# Antibody variants against a Roseibium cupin domain-containing protein

Target sequence: MKLSDLLVDPAKLGSFSPPRHAKTLNHRLWPRHENPSDIEVIHGFLGHGGGADPHFHAVSDQMVYMLSGELKIFGIEDSVVMHPGQFIFIPKGLEHRVEVVSHAGANIIVMYMPRLSEADILPAKNLQAAEF

Starting antibody Fv, numbered sequentially along each chain: VH: EVKLVESGEGLVKPGGSLKLSCAASGFTFSEYIMSWVRQTPEKRLDWVAYIYLSNSATYYADTVKGRFTISRDNARNTLYLQMSSLKSEDTAMYYCTRIDVLNNAFTMDVWGTGTTVTVSS VL: DIVMTQSQKFMSTSVGDRVSVTCKASQNVGRQFAWYQQKSGQSPKVVIYSISSRHSGVPDRFTGSGSGTDFTLTISNVQSEDLAEYFCHQTDSFPFTFGGGTKLEIK

Computed backbone of the complex, before any changes:
């Protein structure tokens, strides 16, 4: 098996935008028909003014690694701004929402374990949407 | 006893409208995801619509999008399906379902008794 | 859309037999997979969820197996009350889709 057959170029992959997300362009780095594992790895771009509505996951844990730009992630008790090279683990059940802070947008690696069902993007019960 | 009972059956001409209701009992309705599934005369099961805990988060099959509206009244423990611009292919038995997460899977663990919609000229 | 294919529409069996109902998904659905049973004149009910977990009250002669794209419901020691139509279903991606059904009949 050649390494060149295993190398993935996101520019040559199909893209998608998840439910309850705005101005996002995602590529599954391990396409679902070729991925036998329970882990999903996604390269995500979020444009300025984009983000994710308040939500949580009942089944999957989420991990985010910041490649470029800046994201603000809000929880019920606090918020954080992610800078390049930073990593966050968002366990299932934890309500969060996301805003892009940087004008050029943000690039991230998102991982889900197990792989994310579209049904598992559940509206937050307590965390409020951004005002204004 | 967990129970779902649909009502609102009808015979409707093409282009007509009909509203289905689903009365829930025996569980905390407001905490559950709900869905509508229909079964055609050929016995095919088609998912119709999905609603999270509030009316602001709904999803539809492409075949009904723009014509059907799923909604819920959490105070009255009732799920609804408003159908408009009905077509002959909408003829089916309509089931209300409760969805729960069981062993990491979204599962229709309770089904109603069903109510019949017939669309014919 | 994820296509759920049950290639056998009808299966004939006798009481006491072992039968297997198969379902193939057009792409990996993870563990978002269930089997539903529908007896004549009744609503469907879940018998197996998350590929292999038996729902409450389902006899242990029902077993679910498979992974990702290929799934099997096996009924050992078939009883007359097991004669029903069986549907597979995925909840990985909207629209949620069902298989076409497999009707289990006594010969």
């Amino acid at each position: 098996m050649k390494l060149s057959d295993l190398l993935v170029d996101p520019a040559k992959l199909g893209s998608f935008s998840p439910p309850r997300h705005a101005k996002t362009l995602n590529h599954r780095l391990w396409p679902r028909h070729e991925n036998p594992s329970d882990i999903e790895v996604i390269h995500g771009f979020l444009g300025h003014g984009g983000g994710a509505d308040p939500h949580f996951h009942a089944v999957s844990d989420q991990m985010v690694y910041m490649l470029s730009g800046e994201l603000k992630i809000f929880g019920i008790e606090d918020s954080v701004v992610m800078h390049p090279g930073q990593f966050i683990f968002i366990p299932k059940g934890l309500e969060h929402r996301v805003e892009v802070v940087s004008h050029a947008g943000a690039n991230i690696i998102v991982m889900y374990m197990p792989r994310l069902s579209e049904a598992d993007i559940l509206p937050a019960k307590n965390l409020q949407a951004a005002e204004f | 006893e967990v129970k779902l009972v649909e009502s609102g059956e009808g015979l409707v001409k093409p282009g007509g409208s009909l509203k289905l209701s689903c009365a829930a009992s025996g569980f905390t309705f407001s905490e559950y995801i709900m869905s509508w599934v229909r079964q055609t005369p050929e016995k095919r099961l088609d998912w119709v619509a999905y609603i999270y805990l509030s009316n602001s988060a709904t999803y539809y099959a492409d075949t009904v999008k723009g014509r059907f509206t799923i909604s819920r009244d959490n105070a009255r423990n009732t799920l609804y399906l408003q159908m408009s611009s009905l077509k002959s292919e909408d003829t089916a038995m309509y089931y209300c379902t409760r969805i729960d997460v069981l062993n990491n899977a979204f599962t229709m663990d309770v089904w109603g008794t069903g109510t019949t919609v017939t669309v014919s000229s | 859309d994820i296509v759920m294919t049950q290639s056998q529409k009808f299966m004939s069996t006798s009481v006491g037999d072992r039968v297997s109902v198969t379902c193939k998904a057009s792409q990996n659905v993870g563990r978002q997979f269930a089997w539903y049973q529908q007896k004549s004149g009744q609503s469907p009910k879940v018998v197996i969820y998350s590929i292999s977990s038996r729902h409450s009250g389902v006899p242990d002669r029902f077993t679910g197996s498979g992974s990702g794209t290929d799934f099997t419901l096996t009924i050992s020691n078939v009883q007359s009350e097991d004669l029903a139509e069986y549907f597979c279903h995925q909840t990985d991606s909207f629209p949620f889709t069902f298989g076409g059904g497999t009707k289990l009949e006594i010969k």

All structures and binding changes here are computed predictions, not measurements.

## 1. Heavy-chain Y52I

Is the Y52I variant likely to gain or lose affinity for the target?

Result: Likely to lose affinity. In the starting design, Tyr52 of CDR-H2 rests against target Leu122 and Pro123. With isoleucine, no reliable pose emerges. A short, branched side chain probably cannot replace the ring's broad surface.

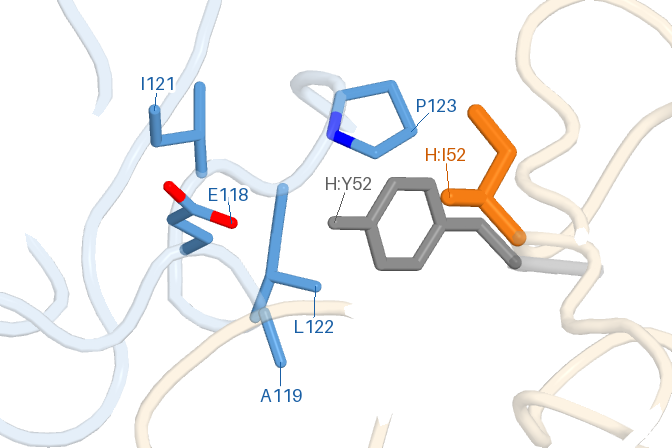
Heavy-chain Y52I near target Ala119, Leu122 and Pro123, with the old side chain gray, the new one orange and target residues blue. In every panel, a dashed line is a polar contact in that particular model; the discussion ignores those that don't recur across predictions.

## 2. Heavy-chain L53W

Is the L53W variant predicted to be a stronger binder?

Result: Yes, much stronger, and it becomes the parent. Leu53 of CDR-H2 only grazes target Lys125. Tryptophan lies against target Phe56, Leu122, Pro123 and Lys125 and hydrogen-bonds to the Pro123 backbone. Its large ring appears to fill an unused, mostly nonpolar patch, outweighing contacts lost elsewhere with target Ser117 and Ala119.

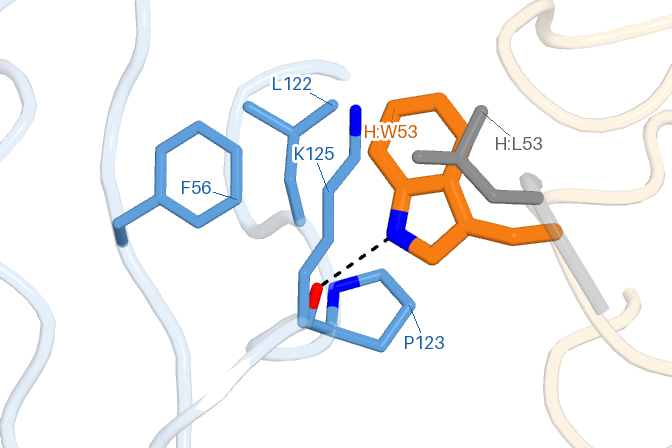
Heavy-chain L53W with target Phe56, Leu122, Pro123 and Lys125.

## 3. Heavy-chain S54D with light-chain F33L and S93E

Is this variant expected to bind more tightly or more loosely than the parent?

Result: More loosely. Light-chain Glu93 in CDR-L3 turns serine's hydrogen bond with target Arg32 into a salt bridge and also leans on target Glu118. The other two positions make no lasting target contact before or after. These contacts do not explain the loss, and no single mutation can be blamed.

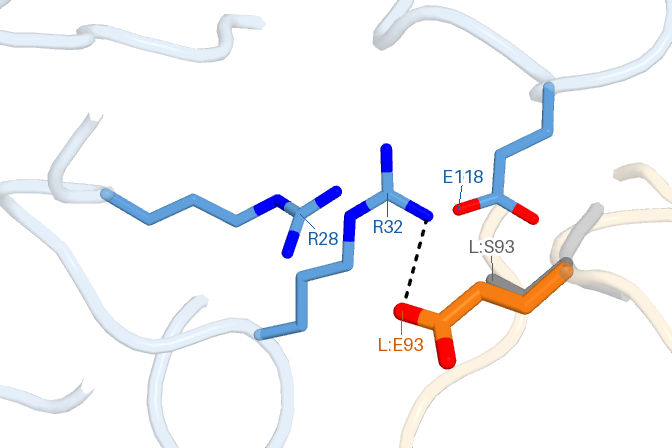
Light-chain S93E with target Arg28, Arg32 and Glu118.

## 4. Heavy-chain V101G

What is V101G predicted to do to binding?

Result: It weakens binding greatly. Val101 of CDR-H3 just brushes target Ala58 and Val59, yet with glycine the complex has no dependable pose. Such light contact hardly accounts for the loss, so valine may also support the loop's shape.

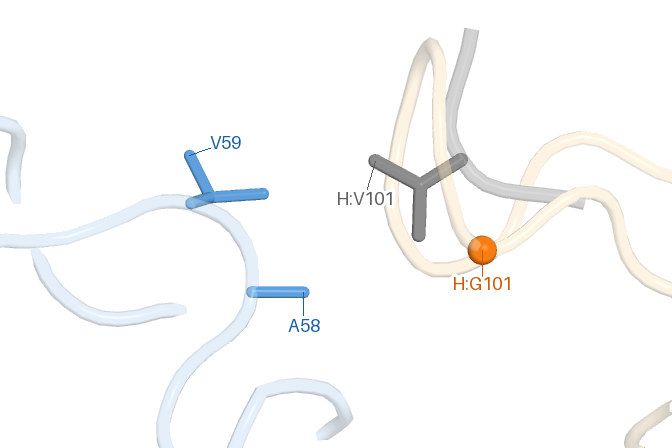
Heavy-chain V101G on the parent's pose, beside target Ala58 and Val59.

## 5. Light-chain G30I

Does G30I leave the predicted affinity intact?

Result: No, it drops sharply. Gly30 of CDR-L1 makes only glancing contact with target Arg115, and the isoleucine variant cannot be placed with confidence. There may be no room for a side chain, or the loop may need a backbone shape that favors glycine.

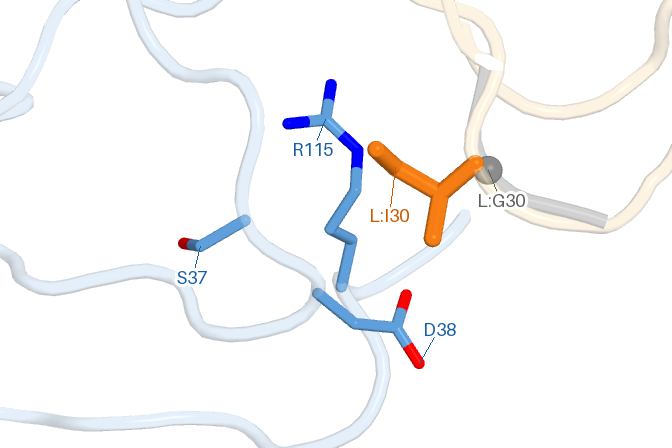
Light-chain G30I on the parent's pose, near target Ser37, Asp38 and Arg115.

## 6. Heavy-chain S54D with light-chain Q27M and I51V

Would this variant be expected to bind any differently from the parent?

Result: Essentially no differently, and the parent stays. Light-chain Gln27 in CDR-L1 packs against target Arg32 and His33, contacts that methionine does not hold here. The other two positions have no persistent target contact either way. The glutamine's packing seems dispensable, although the mutations could offset one another.

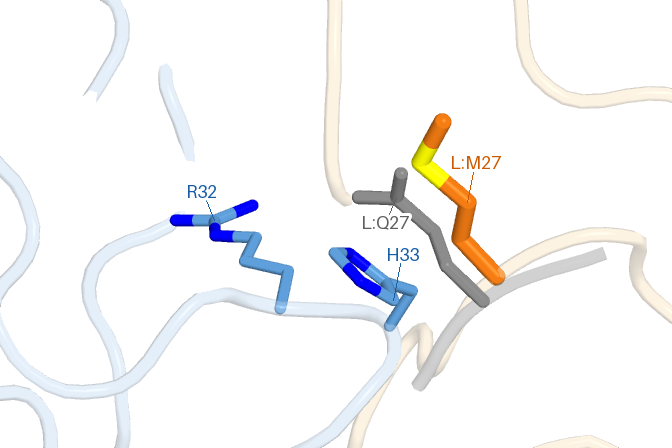
Light-chain Q27M beside target Arg32 and His33.

## 7. Light-chain S93A

Is the S93A variant likely to gain or lose affinity?

Result: Likely neither, so the parent is kept. Alanine gives up serine's hydrogen bond to target Arg32 and only skims target Glu118. That bond seems to add little, perhaps because light-chain Asp92 already pairs with the same arginine.

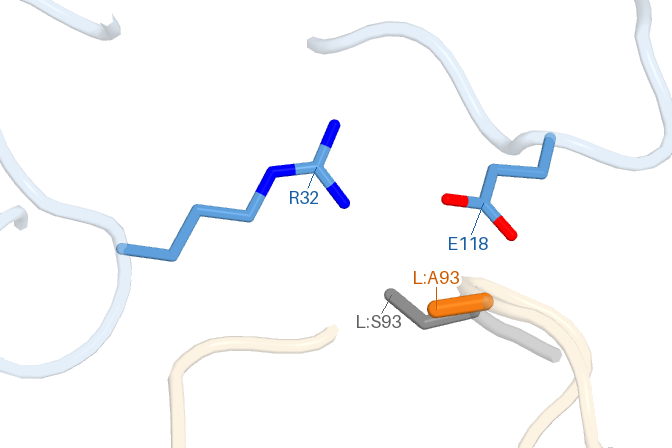
Light-chain S93A with target Arg32 and Glu118.

## 8. Light-chain F94K

Is the F94K variant a stronger binder in the prediction?

Result: No, it is far weaker. Phe94 of CDR-L3 packs against target Glu118 and hydrogen-bonds to it through its own backbone. Lysine might seem a natural partner for glutamate, but the pose shifts and it meets target Ala11 and Lys12 instead. Contacts elsewhere with target Pro19 and Arg115 disappear, suggesting that the ring helps seat the antibody.

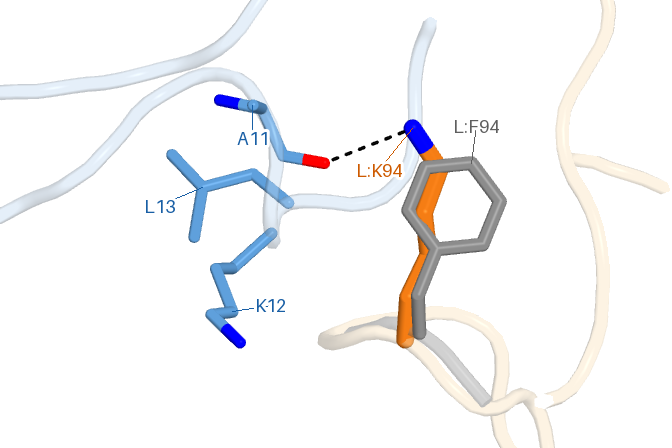
Light-chain F94K near target Ala11, Lys12 and Leu13, with the parent laid onto the variant's pose.

## 9. Heavy-chain Y52F, D100S and A105S

Should we expect tighter or looser binding from this variant?

Result: Looser. Heavy-chain Phe52 still lies against target Leu122 and Pro123 but loses tyrosine's packing on target Ala119 and the hydrogen bond to its backbone. The missing hydroxyl is a plausible cause. However, the two CDR-H3 mutations could alter their loop, even though neither position steadily touches the target before or after.

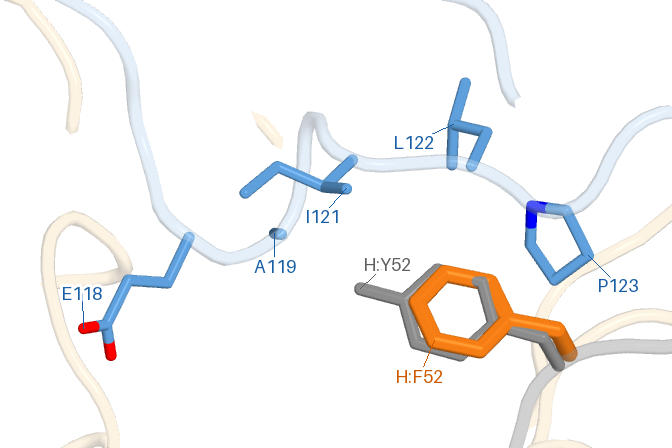
Heavy-chain Y52F with target Ala119, Leu122 and Pro123.

## 10. Light-chain S93E

What does S93E alone do to predicted binding?

Result: Nothing notable, and the parent stays. Glutamate replaces the hydrogen bond to target Arg32 with a salt bridge but sits against the like charge of target Glu118, so attraction and repulsion may cancel. The loss in variant 3 therefore probably involves its other mutations.

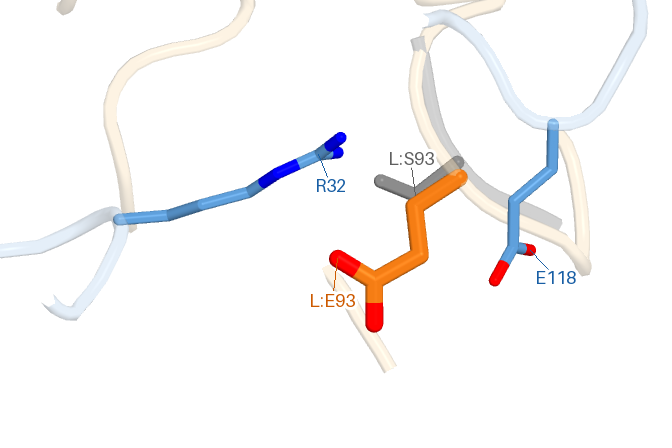
Light-chain S93E alongside target Arg32 and Glu118.

## 11. Heavy-chain E31A and N104S with light-chain F94R

Does this variant keep its predicted affinity?

Result: No, it falls steeply, with no trustworthy pose. In the parent, heavy-chain Glu31 grazes target Lys125, heavy-chain Asn104 packs against target Val59, and light-chain Phe94 holds target Glu118. Trading that ring for a positive side chain echoes variant 8, but the heavy-chain mutations may contribute too.

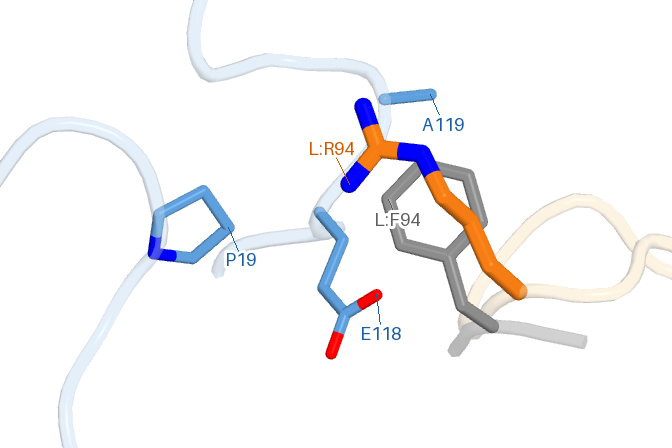
Light-chain F94R with target Pro19, Glu118 and Ala119.

## 12. Heavy-chain Y52F with light-chain Q32R and D92Y

Is this variant predicted to bind any differently from the parent?

Result: Yes, far more weakly, and no convincing pose is found. Heavy-chain Y52F removes the hydroxyl that bonds to target Ala119. Light-chain Q32R puts a bulky charge where glutamine rests on target Ser117, and light-chain D92Y removes the acid that forms salt bridges with target Arg32 and Arg115. Losing those bridges could be costly, but the three effects cannot be separated.

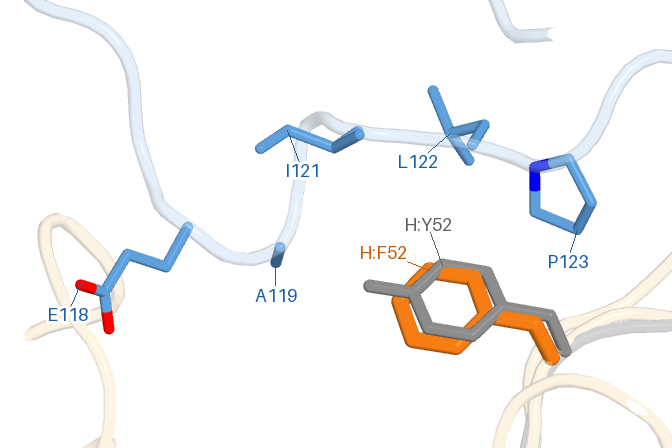
Heavy-chain Y52F on the parent's pose, near target Ala119, Leu122 and Pro123.

## 13. Heavy-chain S54D and Y59P with light-chain Q27M

Is this variant likely to gain or lose affinity?

Result: Likely to gain, and it becomes the parent. Heavy-chain Asp54 forms a salt bridge with target Arg20 and packs against target Pro123, whereas serine has no steady contact. Heavy-chain Pro59 gives up tyrosine's contact with target Pro19, while light-chain Met27 keeps the packing on target Arg32 and His33. Elsewhere, heavy-chain Tyr50, Val101 and Asn104 gain contacts with target Ala119, Ala58 and Lys92, respectively.

Variant 6 shares S54D and Q27M without the salt bridge or the predicted gain. Proline may reposition CDR-H2 so that the aspartate reaches its partner, but Y59P is never tested alone, and variant 6 also carries light-chain I51V.

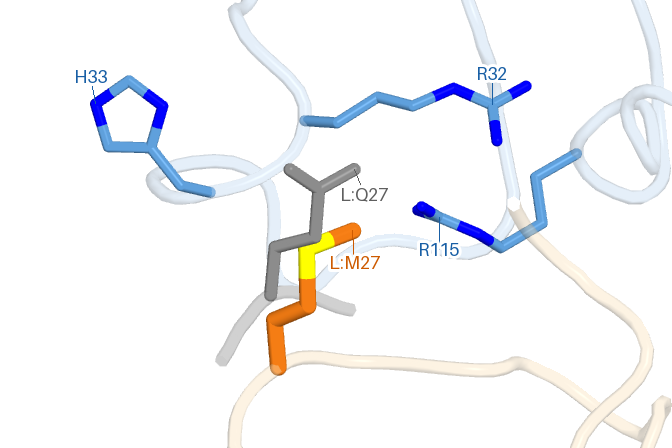
Light-chain Q27M with target Arg32, His33 and Arg115.

## 14. Light-chain G30E

Is the G30E variant expected to be a stronger binder?

Result: No, it is much weaker. Glycine barely reaches target Arg115, and although glutamate could in principle pair with that residue, no reliable pose forms. With both a nonpolar and an acidic replacement faring badly, the constraint is probably space or backbone shape.

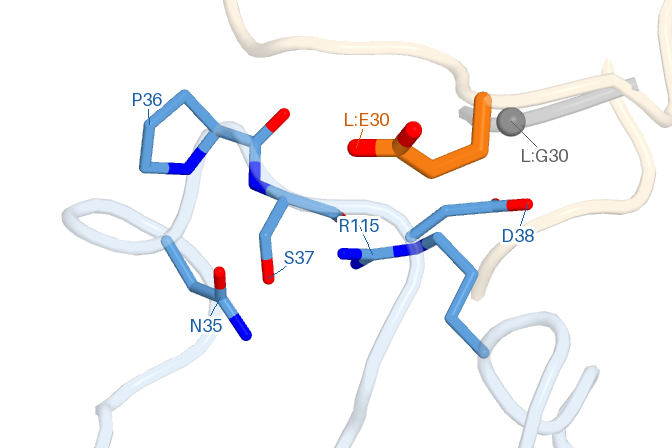
Light-chain G30E on the parent's pose, near target Asn35, Pro36, Ser37, Asp38 and Arg115.

## 15. Heavy-chain Y50E

Is the Y50E variant predicted to bind more tightly or more loosely than the parent?

Result: Far more loosely. Tyr50 of CDR-H2 packs against target Ala119, whereas glutamate finds no lasting partner. The pose moves, heavy-chain Tyr52 loses its hydrogen bond to target Ala119, and heavy-chain Asn104 loses target Val59 and Lys92. A charge probably suits this small nonpolar spot poorly.

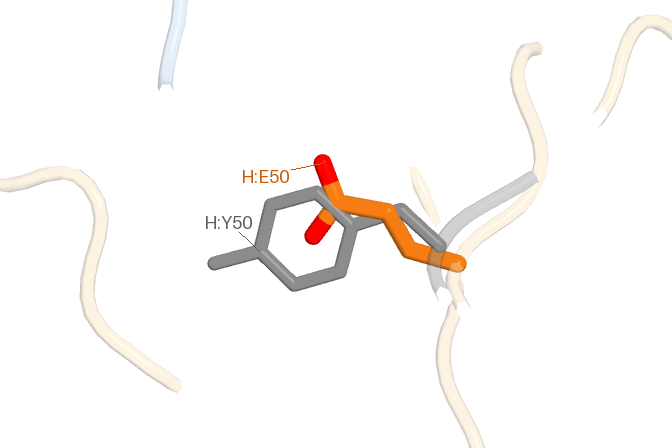
Heavy-chain Y50E with the parent laid onto the variant's pose, and no target residue close enough to draw.

## 16. Heavy-chain Y52A

What is Y52A expected to do to binding?

Result: It weakens binding greatly. Alanine still touches target Pro123 but loses tyrosine's packing on target Leu122 and its hydrogen bond to the target Ala119 backbone. Contacts elsewhere shift, with both gains and losses. Every variant replacing this tyrosine fares worse, consistent with a role for both ring and hydroxyl.

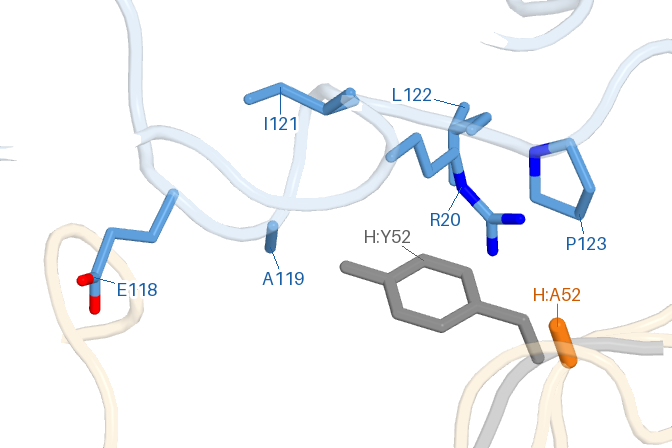
Heavy-chain Y52A with target Arg20, Ala119, Leu122 and Pro123.

## What the predictions favor

The best design is variant 13, which carries heavy-chain L53W, S54D and Y59P and light-chain Q27M. It has a confidently modelled interface and is predicted to bind far better than the start.

Final sequence: VH: EVKLVESGEGLVKPGGSLKLSCAASGFTFSEYIMSWVRQTPEKRLDWVAYIYWDNSATPYADTVKGRFTISRDNARNTLYLQMSSLKSEDTAMYYCTRIDVLNNAFTMDVWGTGTTVTVSS VL: DIVMTQSQKFMSTSVGDRVSVTCKASMNVGRQFAWYQQKSGQSPKVVIYSISSRHSGVPDRFTGSGSGTDFTLTISNVQSEDLAEYFCHQTDSFPFTFGGGTKLEIK

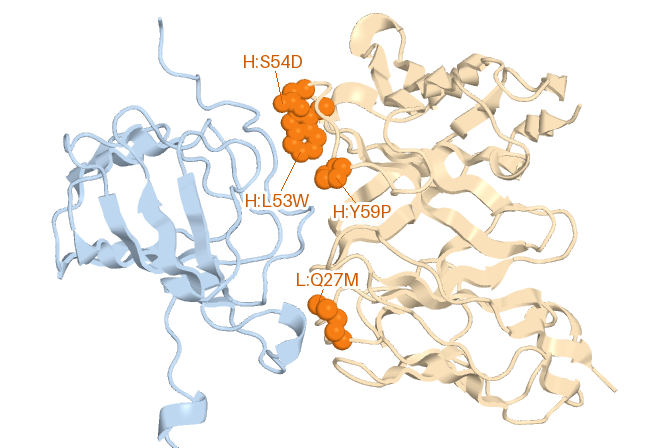
The final complex, with the target pale blue, the antibody pale orange and the mutated side chains as orange spheres.

The interface centers on the target loop from Arg115 to Lys125, and the predictions favor aromatic side chains along it. Heavy-chain Trp53, the clearest single gain, covers target Phe56, Leu122, Pro123 and Lys125. Heavy-chain Tyr50 and Tyr52 hold target Ala119, and light-chain Phe94 holds target Glu118. Heavy-chain Phe106 and light-chain Phe96 add packing but are untested.

Acidic side chains appear to suit the flanking arginines, with light-chain Asp92 meeting target Arg32 and Arg115, and heavy-chain Asp54 meeting target Arg20. Neither is tested alone, and an extra salt bridge need not help: light-chain position 93 does about equally well with serine, alanine or glutamate.

The predictions also favor keeping light-chain Gly30 and heavy-chain Val101, despite their modest contacts. They argue against shrinking heavy-chain Tyr52 or replacing heavy-chain Tyr50 or light-chain Phe94 with a charged residue.